# Tuning a nanobody against an Acinetobacter phage protein

The starting design was a nanobody (VHH) modelled against helices and a loop of its target, a phage protein from Acinetobacter.

Target sequence: MKITLLEVQKVFTDMLNHRISREQAEAWAATKMNALDNNELFFDPATTEDLLWEAVLYLSGIGLKIAPDKYMENEDGIKEMFDSYWN

Starting nanobody: QLQLVESGGGLVQAGGSMRLSCAASGTISDYWMGWHRQAPGKQRELVARIFGERTFYDDSVKGRFTISRDNTKNTVYLQMNSLKVEDTAVYYCAAAGRYGHGGGGLRMYWGQGTQVTVSS

In silico complex, binder last:
Amino acid sequence: MKITLLEVQKVFTDMLNHRISREQAEAWAATKMNALDNNELFFDPATTEDLLWEAVLYLSGIGLKIAPDKYMENEDGIKEMFDSYWN
Amino acid sequence: QLQLVESGGGLVQAGGSMRLSCAASGTISDYWMGWHRQAPGKQRELVARIFGERTFYDDSVKGRFTISRDNTKNTVYLQMNSLKVEDTAVYYCAAAGRYGHGGGGLRMYWGQGTQVTVSS
Repeated sequence: MKITLLEVQKVFTDMLNHRISREQAEAWAATKMNALDNNELFFDPATTEDLLWEAVLYLSGIGLKIAPDKYMENEDGIKEMFDSYWN
Repeated sequence: QLQLVESGGGLVQAGGSMRLSCAASGTISDYWMGWHRQAPGKQRELVARIFGERTFYDDSVKGRFTISRDNTKNTVYLQMNSLKVEDTAVYYCAAAGRYGHGGGGLRMYWGQGTQVTVSS
């Protein structure tokens, strides 16, 4: 399984534009983490490994809630994370 | 199971400073740790969080509060400067992580809370 900068960027932008839910982004990240745990995840290009992995880890908990209708992370926090990776 | 213990709360005059500490019972990962607060009659709200070296602050505390982490001590800090009466709340340390028995997924871990009271 491969992971690229464009793929991760698309997950962030889709989530920020409400095209996917936070839970969908979280599920996508869990798939990548599972592949890594099985030595089946490849970073393309390999030089992006640290950045892509940090972003996957961040997204893996993005659906966590502090109350039934309140997420742990707010949208401004997501936007700041996204901007820190691609700006 | 990951346990979080807050310390450092108490009474302070407006304009003063206070530092909260949150000691974790295990290795804290480079994953999400943060501080929430709950004022009387309000919902618990995010104050600040740290993820790796990346920080985020609520607008109400930007420039006044600083979150930091010492991974060698498994401890997260909240330095609070220029305190206002509006900062009066119970402050909770929080972590998201896979620490614990039988755990496959991420879960939230909470401290017991520490009272911060700012008097004018």

Residues are numbered sequentially along each chain, not by an antibody scheme. The binder's CDR2 lay against the helices through R49, F51, R54 and F56. W32 from CDR1 joined A96 and M108 from CDR3 around M72 in the target's loop, while framework residues H36 and W110 met target I66.

All structures and outcomes here are computed predictions, and none was measured in a laboratory. Each mutant was built on the running best and compared with it.

## 1. W32Q

This edit put glutamine in place of the CDR1 tryptophan that rested on target M72. The mutant scored far below the starting design and was dropped. Q32 only grazed target Y58 and M72, and binder F51 and R54 lost their packing on target M81. The large ring probably helped seat the neighbouring CDR2 as well.

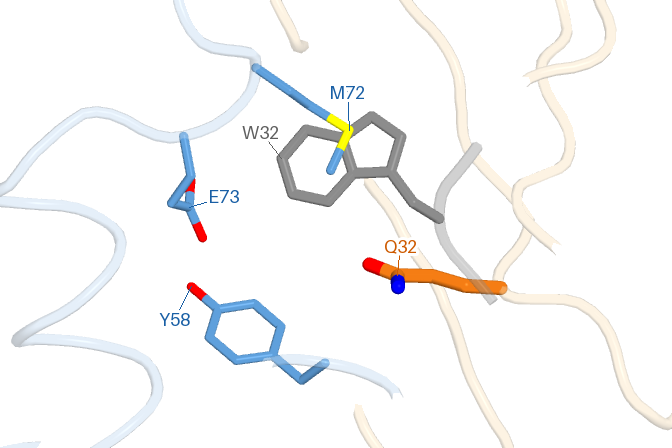
W32Q beside target Y58, M72 and E73, with the old side chain gray, the new one orange and target residues blue. Each close-up shows one of several predicted models, with close polar atoms joined by dashes; a bond that most other predictions lack is treated as absent in the text.

## 2. R49M

Methionine replaced R49 in CDR2, which had formed a salt bridge with target E73, hydrogen-bonded to the G77 backbone and leaned on M81. The mutant scored about level with the starting design, so arginine stayed. M49 lay against target M72, and the nanobody took a different pose. That rearrangement may have offset the lost polar contacts, so the tie did not show that arginine was dispensable in the original pose.

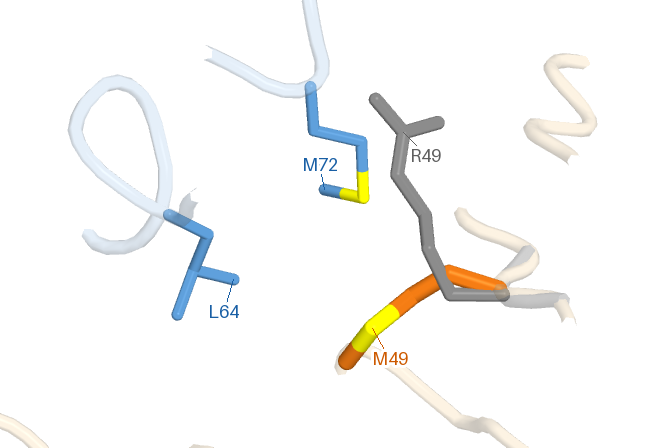
R49M near target L64 and M72, with the old binder laid onto the new pose.

## 3. L106F

L106 in CDR3, which sat over target S60 and G61, became phenylalanine. Scoring above the starting design, this mutant became the running best. F106 kept those contacts and also reached target M33 and L57, although binder K62 lost its salt bridge to target E80. Small residues such as serine and glycine leave room on a helix surface, and the ring probably filled it more completely.

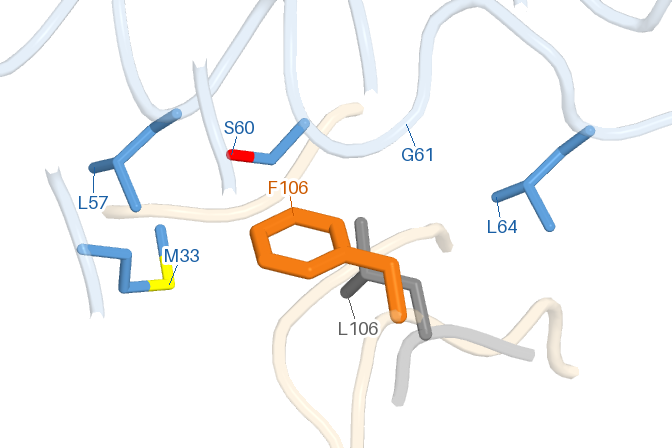
L106F with target M33, L57, S60, G61 and L64.

## 4. R98M

In the running best, R98 of CDR3 lay along target M33 and formed a salt bridge with D37. Changing it to methionine gave a mutant that scored below that design and was set aside. M98 made only glancing contact with target M33, L57 and S60. Methionine is long but uncharged, so losing the D37 pairing was the likely cost, even though the binder's K62 salt bridge returned.

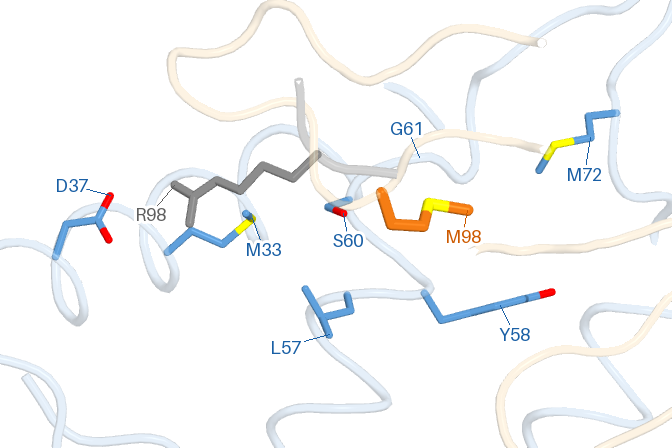
R98M with nearby target residues, including M33, D37, L57 and S60.

## 5. M108I

Isoleucine replaced M108, a CDR3 residue then touching target I66 and M72. The mutant scored above the running best, and the edit was carried forward with L106F. I108 settled against target L64 and M72, while binder W32 gained packing on target E73. A branched, less flexible side chain may have fitted this hydrophobic loop more snugly.

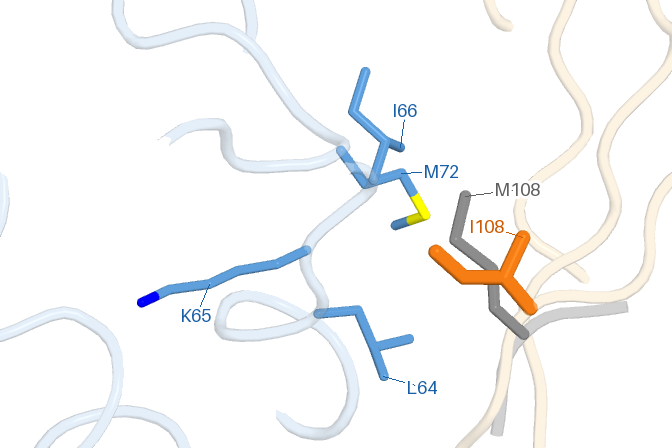
M108I beside target L64, K65, I66 and M72.

## 6. W32F

Binder W32, by now packed against target Y58, M72 and E73 and hydrogen-bonded to E73, was changed to phenylalanine. This mutant scored far below the running best and was discarded. F32 touched target L57 and Y58 but no longer M72 or E73. Together with the glutamine result, this suggested that the site favored tryptophan's combination of a broad ring and a hydrogen-bond donor.

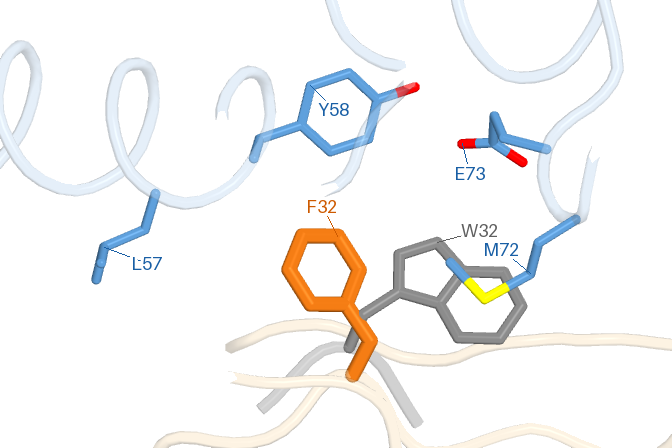
W32F among target L57, Y58, M72 and E73.

## 7. R49Y

Tyrosine took the place of binder R49, which linked target E73, G77 and M81. The result scored far below the running best, and arginine was retained. The pose changed, with Y49 lying on target L64 and M72. As with methionine, removing the arginine apparently unseated the original arrangement, though the contacts did not explain why tyrosine fared so much worse.

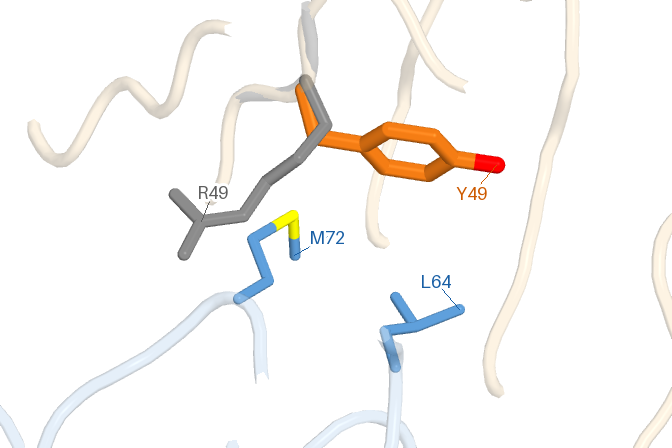
R49Y near target L64 and M72, with the old binder superimposed on the new pose.

## 8. D58N

D58 in CDR2, which only brushed target N74, became its neutral counterpart, asparagine. The mutant scored about the same as the running best and was not kept. N58 remained just as peripheral, although binder H36 gained a hydrogen bond to the backbone of target M72. Charge at this edge seemed to matter little.

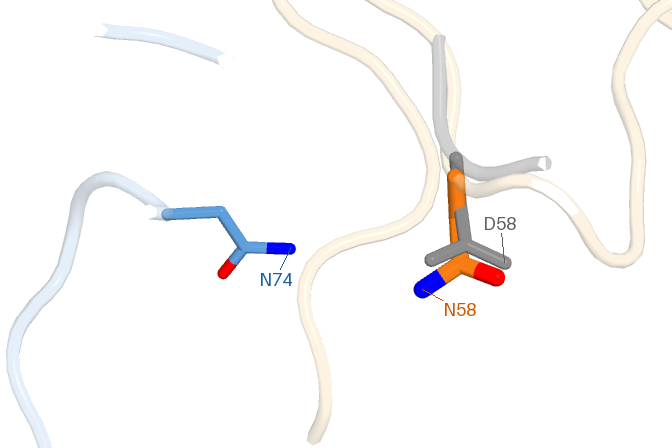
D58N beside target N74.

## 9. Y57F

This edit removed the hydroxyl from Y57, a CDR2 residue with no consistent target contact. The mutant scored on a par with the running best, which stayed unchanged. F57 did not engage the target either, so the hydroxyl probably had no role at the interface.

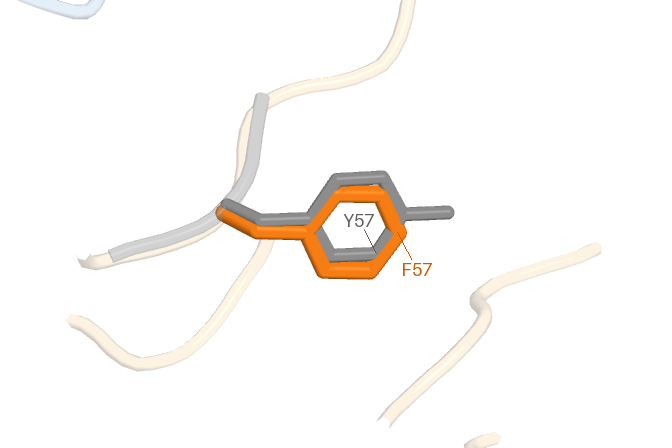
Y57F, with no target residue close enough to be drawn.

## 10. G52N

Asparagine replaced G52 in CDR2, where the binder scarcely reached target E54. The mutant scored roughly even with the running best, and glycine stayed. N52 packed against E54 and hydrogen-bonded to it. A new hydrogen bond need not bring a net gain, and this one may merely have replaced bonds to water.

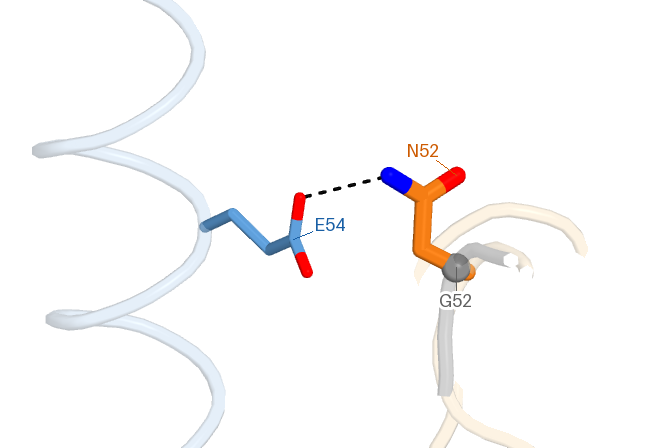
G52N next to target E54.

## 11. R54G

R54 in CDR2 formed a salt bridge with target E54, packed against M81, S84 and Y85, and hydrogen-bonded to S84. The edit to glycine removed that whole side chain. The mutant scored above the running best and replaced it, adding R54G to L106F and M108I. Binder G54 and E53 now made backbone hydrogen bonds to target Y85. Glycine's small size and flexibility probably let the loop approach the helix in a way that outweighed the lost contacts.

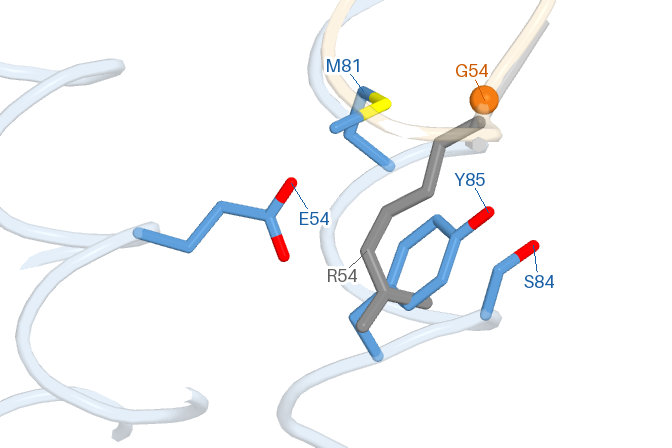
R54G with target E54, M81, S84 and Y85.

## 12. R49K

Binder R49, still engaging target E73, G77 and M81, was changed to lysine, which is also positively charged. The mutant scored far below the running best and was rejected. No reliable pose emerged, so there were no new contacts to interpret. Charge alone seemed insufficient, perhaps because lysine lacks the flat, branched head with which arginine reached both E73 and the G77 backbone.

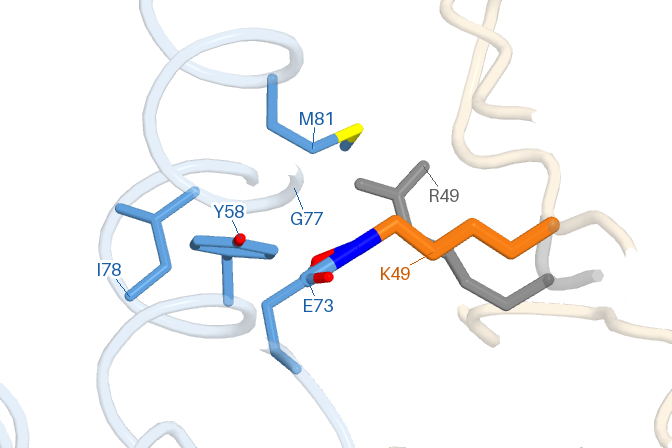
R49K with target Y58, E73, G77, I78 and M81.

## 13. F56Y

This edit added a hydroxyl to F56, the CDR2 ring spread across target N74, D76, G77 and E80. It scored about level with the running best and was not carried forward. Y56 hydrogen-bonded to N74 and kept most of the packing, but no longer covered E80. The small gain and loss may have cancelled.

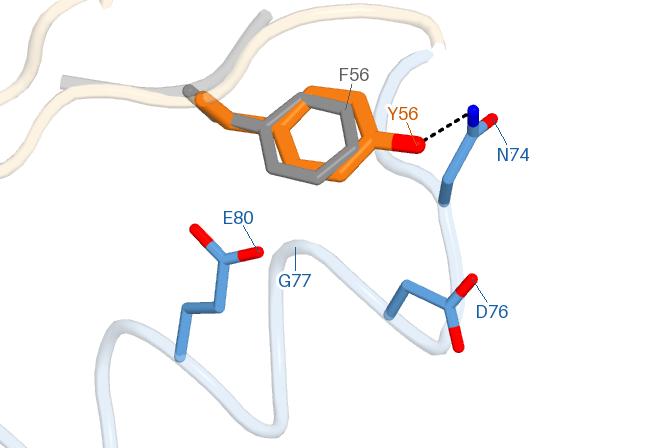
F56Y against target N74, D76, G77 and E80.

## 14. R98Y

Tyrosine was substituted for binder R98, the partner of target M33 and D37. The mutant scored below the running best, so arginine remained. Y98 still lay against M33 but could not form the salt bridge. Since both neutral replacements fell short, the charge pairing with D37 was probably what this position contributed.

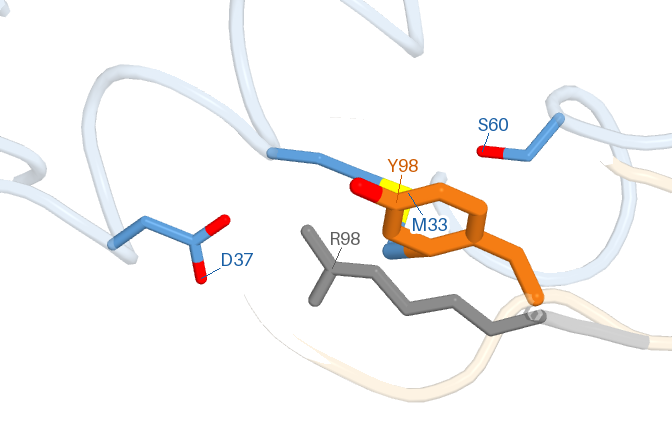
R98Y near target M33, D37 and S60.

## 15. R107Y

R107 in CDR3, in only marginal contact with target L64, became tyrosine. This mutant scored below the running best and was dropped. Y107 touched L64 just as lightly, and the contacts offered no explanation for the decline.

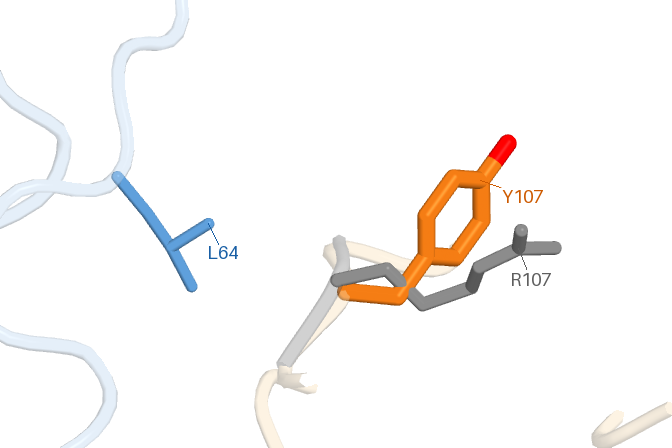
R107Y beside target L64.

## 16. G54D

Aspartate replaced binder G54, whose backbone hydrogen-bonded to target Y85. The mutant scored below the running best, and glycine was kept. D54 pressed against target E80, M81 and S84, placing its negative charge near that of E80, and the backbone bonds to Y85 disappeared. Repulsion probably contributed, but arginine had also trailed glycine, suggesting that a side chain of either charge got in the way.

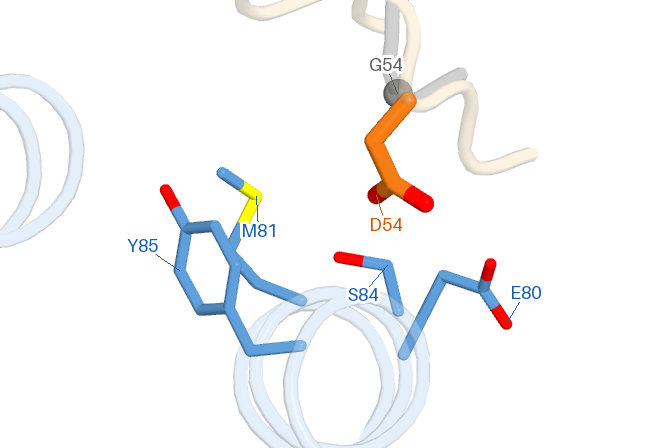
G54D with target E80, M81, S84 and Y85.

## The best design and what the target favors

The best design overall carried L106F, M108I and R54G. It scored far above the starting design, and its interface was predicted with confidence.

Final nanobody: QLQLVESGGGLVQAGGSMRLSCAASGTISDYWMGWHRQAPGKQRELVARIFGEGTFYDDSVKGRFTISRDNTKNTVYLQMNSLKVEDTAVYYCAAAGRYGHGGGGFRIYWGQGTQVTVSS

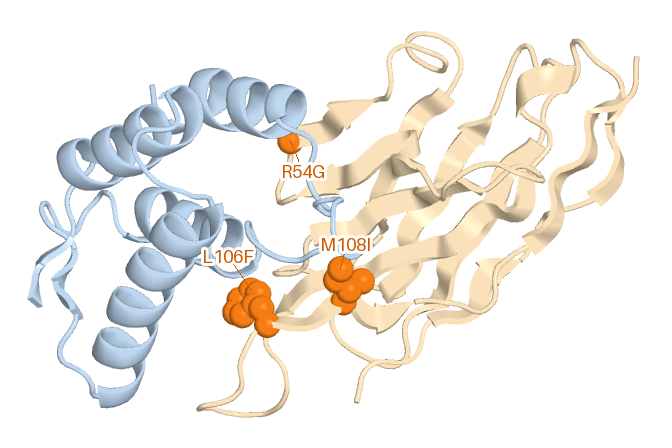
The final complex, with the target pale blue, the binder pale orange and the side chains that differ from the start as orange spheres.

The predictions favored a binder anchored by tryptophan at 32, against target Y58, M72 and E73, and arginine at 49, bridging target E73 and the G77 backbone. In CDR3 they preferred arginine at 98 opposite target D37, phenylalanine at 106 over target M33, S60 and G61, and isoleucine at 108 against target L64 and M72. In CDR2 they favored glycine at 54, with the backbone meeting target Y85, and accepted either phenylalanine or tyrosine at 56. Binder F51 and W110 also supplied packing, although neither was varied.

The predictions argued against shrinking W32, neutralizing R98, putting tyrosine at 107 or placing an acidic residue at 54 near target E80. Replacing R49 was risky even with lysine, and only methionine held level, in a different pose. Small edits at binder positions 52, 57 and 58 made little predicted difference.